The target is an IrrE N-terminal-like domain-containing protein.

Target sequence: MEELEKLASQYGYKVLFFSPEFWGRAGVIDHVKKIIFVNAMADPITIKKVIYHELGHKDHNPANYDRLREKYELQANKAMLQNLVAEELKTVELQDFNILQFCQKYQLKESYYMDMLYSMLD

Starting minibinder sequence: SSKEVKKFLKKARKTVEKGKLSKAFKLIANELETSDLSLKEYSRLFLALSILRERIETGDYSNMNKDNFTFN

A model of the two together, with the target as the first chain:
């Protein structure tokens, strides 16, 4: 947790938690004040995924979200995935990296992420 | 102040209860831009704005449930 807050801070972002009674969504980014809001009841894996995903939006222009939503979300998901893969490879050799086990560990939809993972590990 | 922010949130909630989501959105957005807010106050207003934006985008105006738009 502290490590993820340090990463966000490197990009000038604070991480703040909100009560799920306000909102059931996992998180949201404020580009103006540079705050990543995270649902306080999310499990540790989901918190990590949310922080990495929202950091993937740091260079996106909020004015373009409606027009470029699908592209921006794909880019944010890819950025999240890159960070998770980098963490895993600190303790697992590339030849031992199991894509299906990785997707299960991080609760990632295999049909969506498999091609990205094959490309990253190539 | 906290009391002034609470009074403002009550006004915004009444606007939501009347189903005037776009008006409530503009009220909160203006308050975020113009008021001297603590981090806690800012966060409450920004989250309320984010919830309204989601509801406006999904088109769910006919069943405005105040349970998802709560203020302390």
């Amino acid at each position: 947790m502290e490590e993820l807050e340090k990463l966000a801070s490197q990009y000038g972002y604070k991480v703040l938690f909100f009560s799920p009674e306000f909102w059931g969504r996992a998180g949201v980014i404020d580009h103006v004040k540079k705050i990543i809001f995270v649902n306080a009841m999310a499990d540790p894996i989901t918190i990590k995924k949310v922080i990495y995903h929202e950091l993937g939006h740091k260079d996106h222009n909020p004015a373009n979200y409606d027009r470029l939503r699908e592209k921006y979300e794909l880019q944010a998901n890819k950025a999240m995935l890159q960070n998770l893969v980098a963490e895993e490879l600190k303790t697992v050799e590339l030849q031992d990296f199991n894509i299906l086990q990785f997707c299960q560990k991080y609760q990632l939809k295999e049909s969506y992420y498999m091609d990205m993972l094959y490309s990253m590990l190539d | 102040s906290s009391k002034e922010v609470k009074k403002f949130l009550k006004k915004a909630r009444k606007t939501v209860e009347k189903g005037k989501l776009s008006k409530a959105f503009k009220l909160i957005a203006n308050e975020l831009e113009t008021s001297d807010l603590s981090l806690k106050e800012y966060s409450r207003l920004f989250l309320a704005l984010s919830i309204l934006r989601e509801r406006i985008e999904t088109g769910d105006y006919s069943n405005m449930n105040k349970d998802n738009f709560t203020f302390n």

Every structure and binding outcome described here comes from computation, and none from experimental measurement.

## Trial 1: Phe46Val/Ile51Arg

If we introduce Phe46Val/Ile51Arg, we see far looser predicted binding than in the starting design, which is the reference until a variant outranks it. Both positions lie on the binder's helix 3, where Phe46 rests against target Val28, Asp30 and Phe37, and Ile51 against target Phe22 and Trp23. The variant cannot be placed reliably on the target. Losing a large ring and putting a charge beside aromatic residues are both plausible causes, and the trial does not separate them.

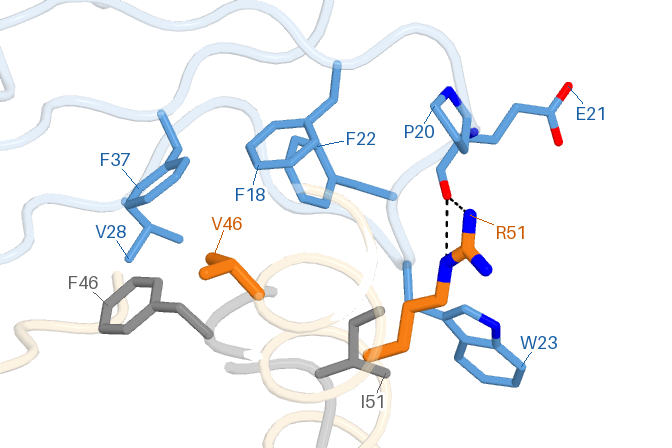
Phe46Val/Ile51Arg near target Phe22, Trp23, Val28 and Phe37, with old side chains in gray, new ones in orange and target residues in blue. In every panel, a dashed line is a polar contact in that particular model; some don't hold up in repeat predictions, and the text doesn't count them.

## Trial 2: Leu39Val/Arg44Val

Once Leu39Val/Arg44Val is made, the modelled interaction with the target is undermined. In the reference, Leu39 of helix 3 meets target Leu16, while binder Arg44 has no consistent partner. The variant's position on the target is uncertain, so its contacts cannot be read. Valine is shorter than either residue and less suited to a helix, but neither mutation can be singled out here. The pair is dropped.

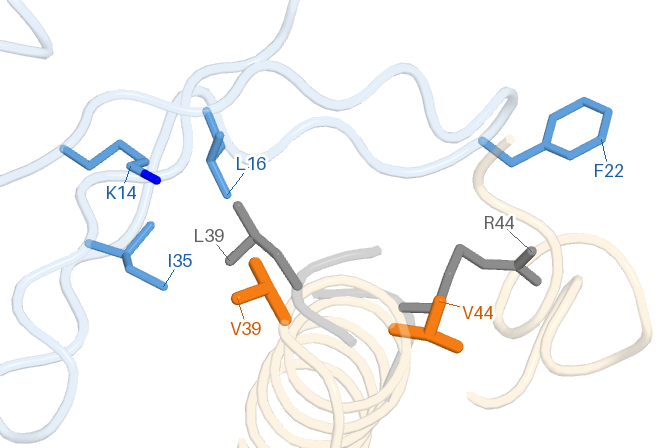
Leu39Val/Arg44Val with target Lys14, Leu16, Phe22 and Ile35.

## Trial 3: Ser50Glu/Asp67Lys

Judged against the reference, the Ser50Glu/Asp67Lys variant's predicted hold on the target is firmer. On helix 3, Ser50 touches only target Trp23, whereas the longer Glu50 also reaches target Val28. In the binder's C-terminal loop, Asp67 grazes target Glu21, and Lys67 makes no lasting contact. The gain may reflect added packing by the glutamate's methylene groups, removal of a negative charge near target Glu21, or both. This variant becomes the reference.

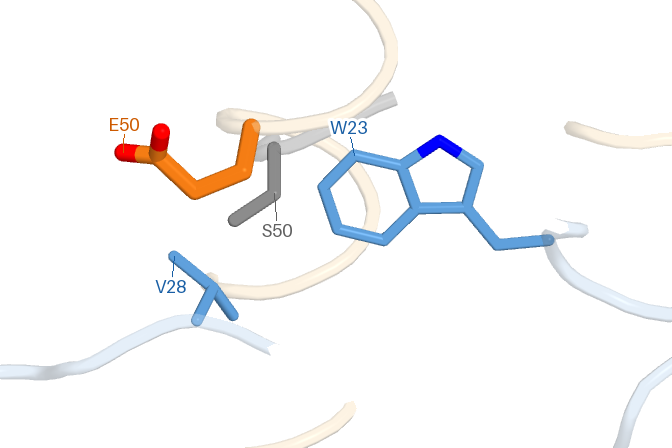
Ser50Glu with target Trp23 and Val28.

## Trial 4: Ser43Phe/Leu47Ile

According to the prediction, Ser43Phe/Leu47Ile makes the binder much worse at holding the target. In the reference, Ser43 of helix 3 lies against target Phe37, and Leu47, one turn along, sits among target Phe18, Trp23 and Phe37. No dependable bound arrangement emerges for the variant. A phenyl ring may be too bulky for the serine's place, and isoleucine may fit the aromatic cluster less well. Neither is kept.

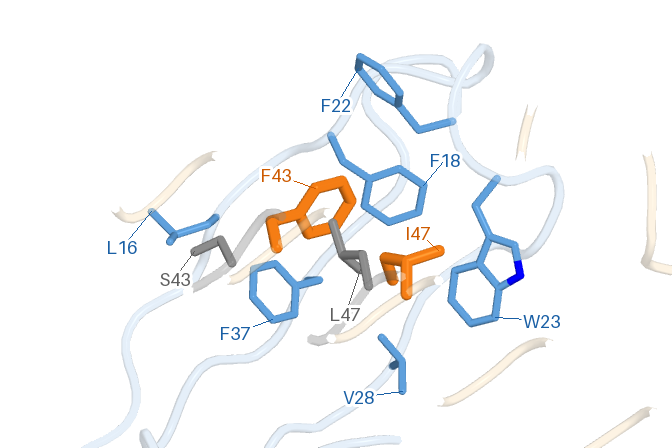
Ser43Phe/Leu47Ile with target residues including Phe18, Trp23 and Phe37.

## Trial 5: Ser43Ala/Leu47Ile

If we introduce Ser43Ala/Leu47Ile, the computed result is looser binding. Binder Ala43 still meets target Phe37, Ile47 keeps the leucine's aromatic partners, and binder Asn68 gains contact with target Phe22, so the contacts do not explain the loss. Since trial 4 shares Leu47Ile, the milder decline here suggests that position 43 accepts a small side chain more readily than a large one. The reference stands.

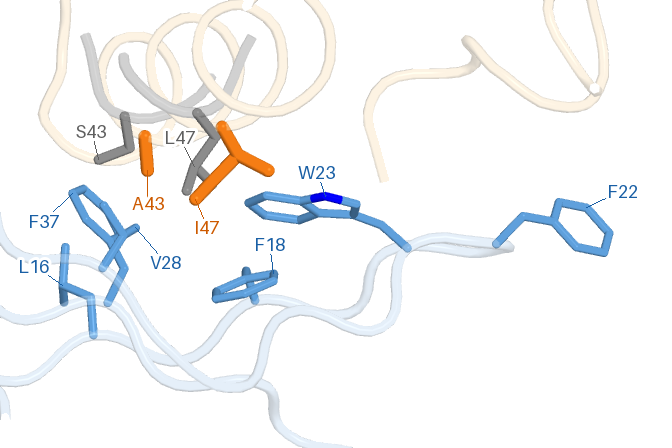
Ser43Ala/Leu47Ile with target residues including Phe18, Phe22, Trp23 and Phe37.

## Trial 6: Ala48Tyr/Asn68Leu

Once Ala48Tyr/Asn68Leu is made, the predicted interaction is preserved at about the level of the reference. Position 48 on helix 3 has no regular target partner as alanine or tyrosine. Binder loop residue Asn68 only brushes target Glu21 and Phe22, while Leu68 forms a backbone-to-backbone hydrogen bond with Glu21. Binder Arg55 also gains a hydrogen bond to the backbone of target Phe22, and binder Asn63 and Lys66 settle against that residue. These extra contacts bring no clear advantage, and the mutations are not retained.

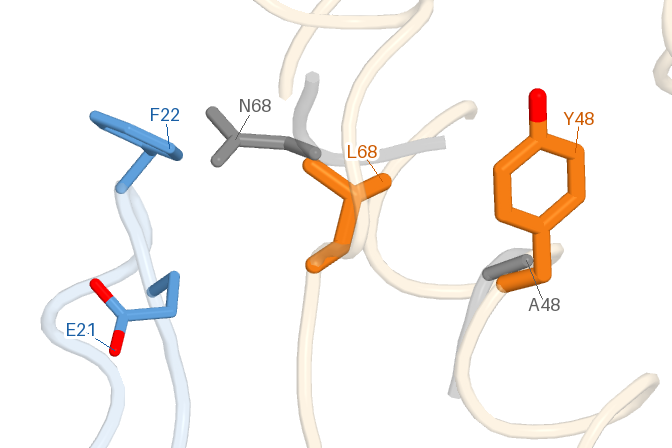
Ala48Tyr/Asn68Leu with target Glu21 and Phe22.

## Trial 7: Ala48Trp/Glu57Trp

Judged against the reference, the Ala48Trp/Glu57Trp variant's computed hold is neither firmer nor looser. On helix 3, Trp48 reaches target Phe22, which the alanine does not. Binder Glu57 forms a salt bridge with target Arg69 but also sits near the like charge of target Asp66; Trp57 instead lies against both. Giving up an attraction and a repulsion in exchange for packing may roughly balance out. The reference is unchanged.

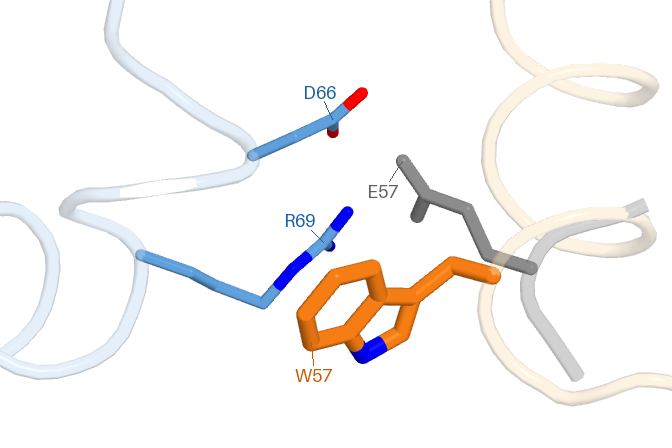
Glu57Trp with target Asp66 and Arg69.

## Trial 8: Tyr42Gln

According to the prediction, Tyr42Gln leaves the binder far worse at holding the target. Tyr42, on helix 3, hydrogen-bonds to target Asp30 and packs against target Asp30, Lys33 and Ile35. With glutamine, the complex has no well-defined arrangement. Glutamine can form hydrogen bonds but lacks a broad, rigid ring, which suggests that polarity alone is insufficient here. Tyr42 stays.

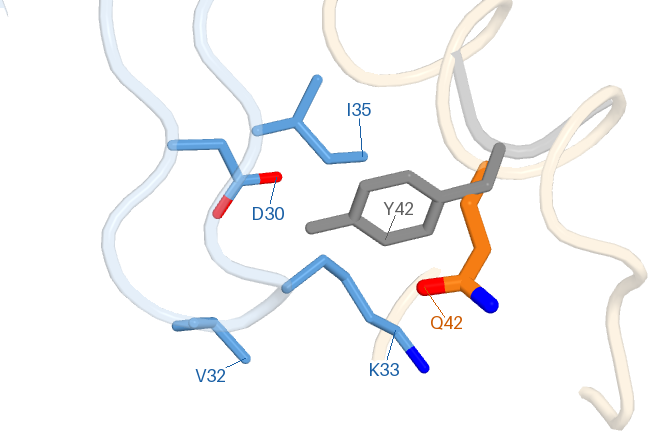
Tyr42Gln, with the variant overlaid on the reference pose, beside target Asp30, Val32, Lys33 and Ile35.

## Trial 9: Ser43Asp/Asn68Asp

If we introduce Ser43Asp/Asn68Asp, we can expect much looser binding. In the reference, binder Ser43 adjoins target Phe37, and binder Asn68 skims target Glu21 and Phe22. The variant yields no trustworthy placement. One new carboxylate would probably face an aromatic ring, where shedding its water is costly, and the other could be repelled by target Glu21. Either might account for the decline, and both are discarded.

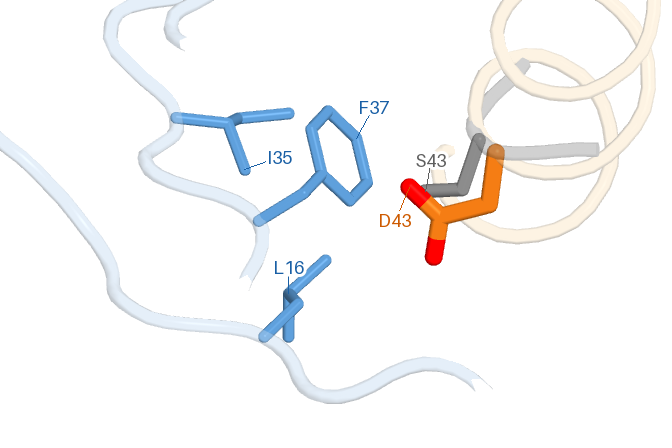
Ser43Asp, with the variant superimposed on the reference pose, beside target Leu16, Ile35 and Phe37.

## Trial 10: Arg44His

Once Arg44His is made, the modelled interaction with the target is strengthened. In the current reference, Arg44 of helix 3 leans on target Phe22, and His44 keeps the same partner, so the contacts alone do not account for the gain. A compact imidazole ring may sit against the phenyl ring more favorably than a long, flexible, charged side chain. His44 joins Glu50 and Lys67 in the new reference.

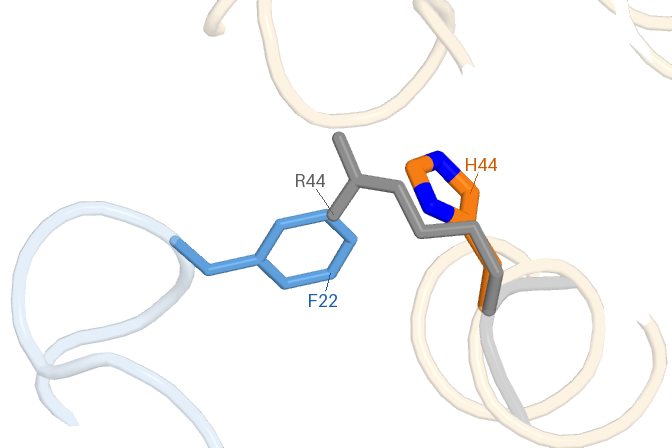
Arg44His with target Phe22.

## Trial 11: Ile51Met/Asn63Pro

Judged against the reference, the Ile51Met/Asn63Pro variant has a firmer predicted hold on the target. Met51 on helix 3 covers target Phe22 and Trp23, as Ile51 does, and binder loop position 63 has no stable target contact before or after. Binder Tyr42 loses touch with target Ile35. None of this explains the improvement, although methionine might adapt better to the rings or proline might stiffen the loop. Both mutations are carried into the reference.

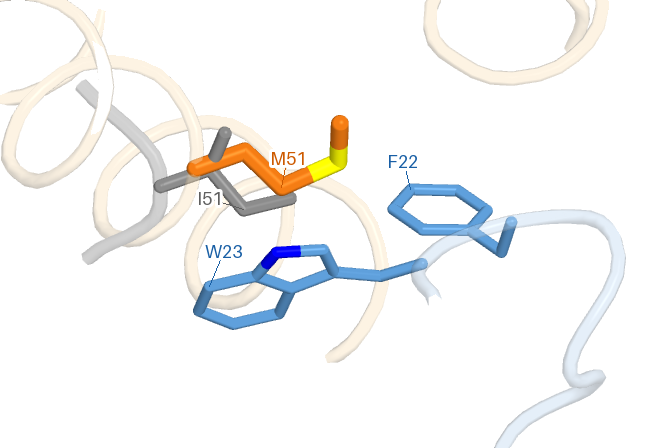
Ile51Met with target Phe22 and Trp23.

## Trial 12: Met51Ile/Asn68Leu

According to the prediction, Met51Ile/Asn68Leu makes the binder much worse at holding the target. Binder Ile51 retains contact with target Phe22 and Trp23. Binder Asn68, however, now hydrogen-bonds to the backbone of target Phe22, and Leu68 offers only packing in its place. Binder His44 and Leu47 also lose contact with that phenylalanine, while binder Lys67 gains it. The reference in trial 6 lacks this hydrogen bond, which may be why leucine is tolerated there, though the partner mutation also differs. The pair is not kept.

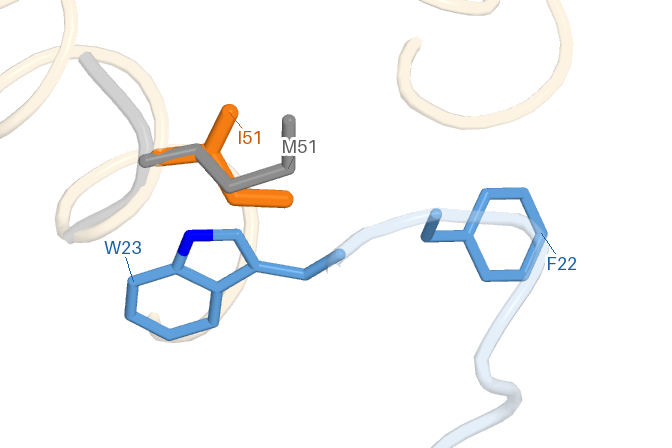
Met51Ile with target Phe22 and Trp23.

## Trial 13: Ser43Pro/Leu47Ser

If we introduce Ser43Pro/Leu47Ser, we see far looser computed binding. In the reference, binder Ser43 touches target Phe37, and binder Leu47 nestles among target Phe18, Phe22, Trp23 and Phe37. The variant's bound geometry is unresolved. Proline may distort helix 3, and serine at position 47 is probably too small and polar for the aromatic cluster. The reference stands.

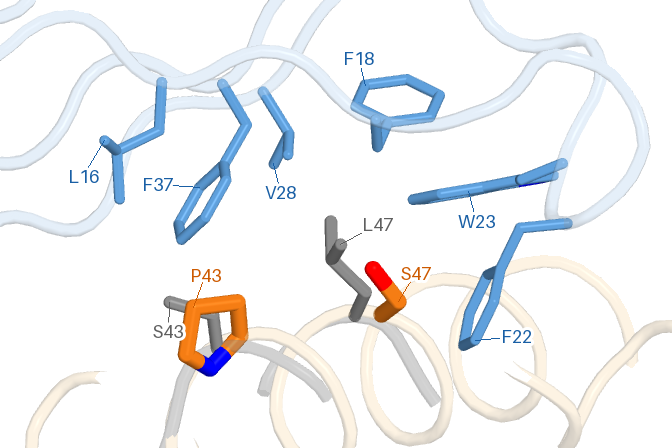
Ser43Pro/Leu47Ser, with the variant overlaid on the reference pose, near target Phe18, Phe22, Trp23 and Phe37.

## Trial 14: Phe46Leu/Glu54Pro

Once Phe46Leu/Glu54Pro is made, the predicted interaction is severely undermined. Binder Phe46 normally spans target Val28, Asp30 and Phe37. Binder Glu54 lies against target Trp23, hydrogen-bonds to it and forms a salt bridge with target Arg25. The variant cannot be positioned with confidence. Proline removes the carboxylate and may kink helix 3, so the cost of leucine alone remains unknown. Neither mutation is adopted.

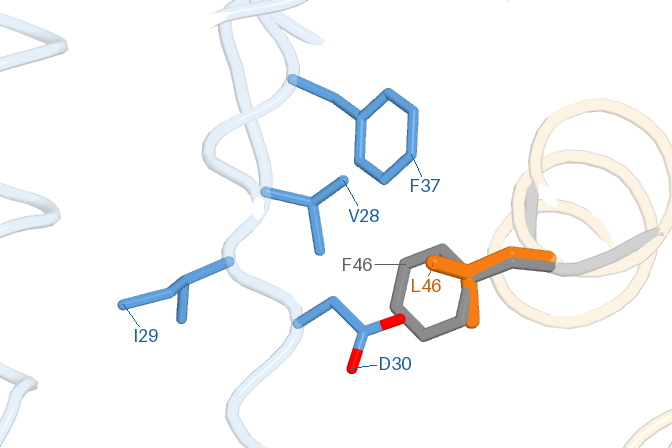
Phe46Leu, with the variant superimposed on the reference pose, beside target Val28, Ile29, Asp30 and Phe37.

## Trial 15: Leu47Gly/Glu54Asp

Judged against the reference, the Leu47Gly/Glu54Asp variant's modelled hold is far looser, and no reliable complex is obtained. Glycine removes the side chain that meets target Phe18, Phe22, Trp23 and Phe37, and it tends to destabilize helices. Aspartate keeps the charge of binder Glu54 but may be too short to engage target Trp23 and Arg25. Their separate costs are unknown, and the reference is retained.

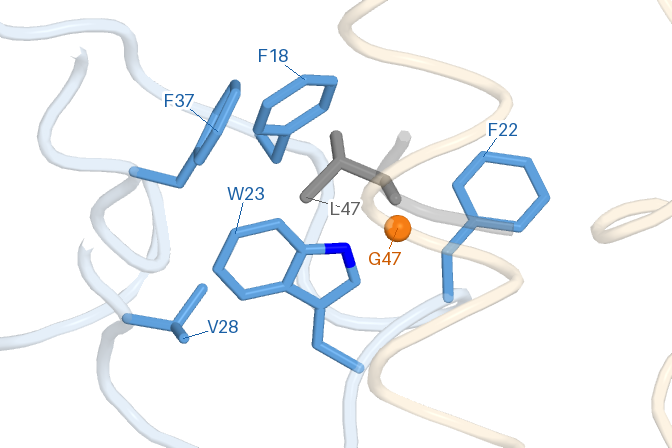
Leu47Gly with target Phe18, Phe22, Trp23, Val28 and Phe37.

## Trial 16: Met51Val

According to the prediction, Met51Val makes the binder no better or worse at holding the target. Valine contacts target Phe22 and Trp23 just as methionine does, and Met51 stays in the reference. Because a short, branched side chain suffices, methionine's length and flexibility appear unnecessary. This hints that the loop mutations matter in trials 11 and 12, although neither is tested alone.

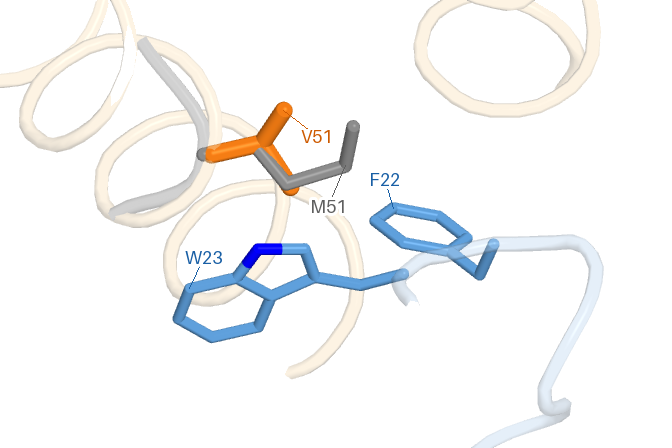
Met51Val with target Phe22 and Trp23.

## Trial 17: Asn68Val

If we introduce Asn68Val, the expected result is looser binding. The hydrogen bond from binder Asn68 to the backbone of target Phe22 gives way to a glancing contact with that residue. Valine's side chain cannot form hydrogen bonds, so this single mutation supports the inference that the polar contact helps anchor the loop in this reference. Asn68 is kept.

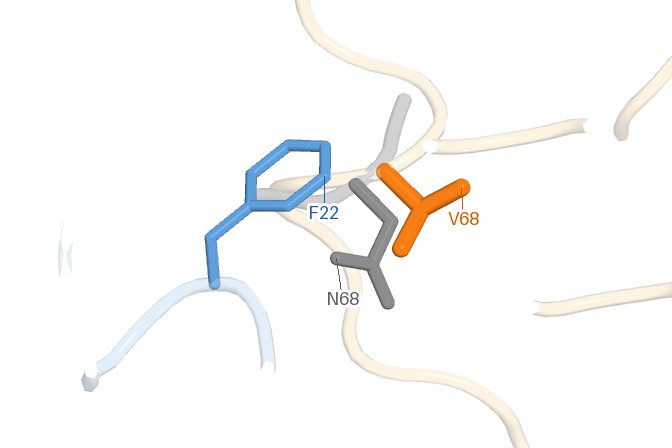
Asn68Val with target Phe22.

## Trial 18: Tyr42Ser

Once Tyr42Ser is made, the computed interaction with the target is greatly weakened. In the reference, binder Tyr42 hydrogen-bonds to target Asp30 and rests against both Asp30 and Lys33, whereas the variant has no settled placement. Serine retains a hydroxyl but holds it close to the backbone. Together with trial 8, this suggests that the site needs the tyrosine's reach and ring surface, and the mutation is dropped.

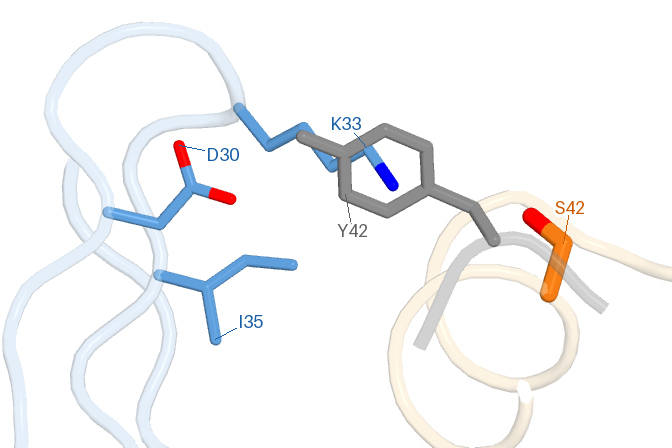
Tyr42Ser with target Asp30, Lys33 and Ile35.

## Trial 19: Leu39Val

Judged against the reference, the Leu39Val variant's predicted hold is essentially unchanged. Binder Leu39 sits against target Leu16, which the shorter valine only just reaches, so this contact seems to contribute little. The result points toward Arg44Val as the likelier cause of the loss in trial 2, with the caveat that the surrounding sequence differs. The reference keeps Leu39.

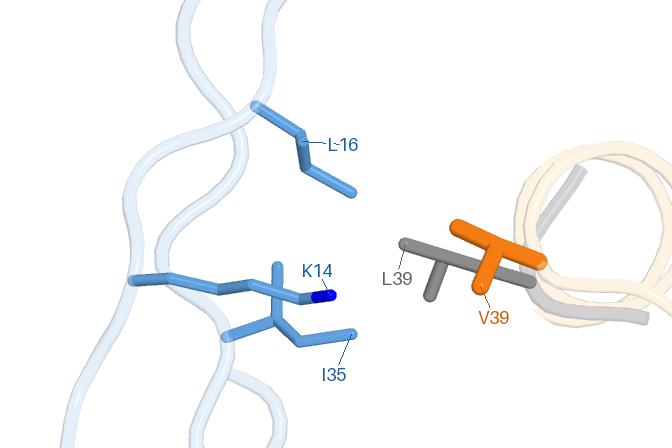
Leu39Val with target Lys14, Leu16 and Ile35.

## Highest-ranked design

The best design overall is the reference established in trial 11, which carries Arg44His/Ser50Glu/Ile51Met/Asn63Pro/Asp67Lys. It ranks far above the starting design in predicted binding, and its interface is modelled with confidence.

Final sequence: SSKEVKKFLKKARKTVEKGKLSKAFKLIANELETSDLSLKEYSHLFLALEMLRERIETGDYSPMNKKNFTFN

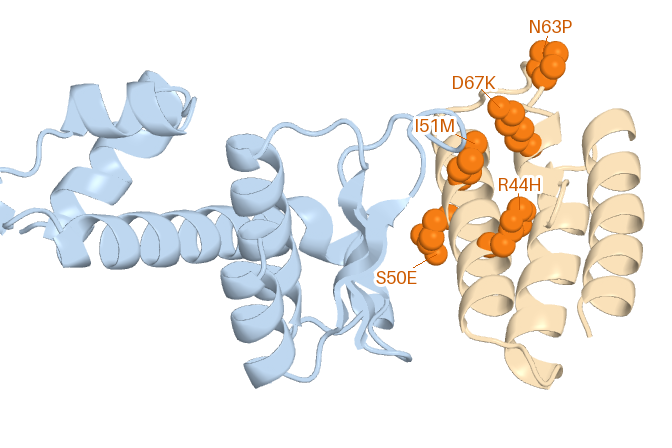
The whole final complex, with the target in pale blue, the binder in pale orange and side chains that differ from the start as orange spheres.

## What the predictions favor

The predictions favor a binder helix that covers the target's aromatic patch of Phe18, Phe22, Trp23 and Phe37, with polar contacts on either side. The clearest requirement is tyrosine at binder position 42, facing target Asp30 and Lys33. Phenylalanine at 46, leucine at 47, a small residue such as serine at 43, and glutamate at 54 reaching target Trp23 and Arg25 also appear important, although that evidence comes from paired mutations.

Around this core, histidine is preferred to arginine at binder position 44, and position 51 accepts either methionine or valine against target Phe22 and Trp23. Binder Glu50 and Lys67 are favored as a pair, as are Met51 and Pro63. In the final binder's loop, Asn68 hydrogen-bonds to the backbone of target Phe22, while Asn65 and Lys67 engage target Glu21 through a hydrogen bond to its backbone and a salt bridge, respectively. Binder positions 39, 48 and 57 seem more permissive, with no predicted gain from large aromatic residues at the latter two.

The predictions argue against replacing Tyr42 with a smaller polar residue, shrinking Phe46 or Leu47, placing bulk or charge at 43 or arginine at 51, putting proline or glycine into helix 3, and exchanging a hydrogen-bonded Asn68 for a hydrophobic side chain.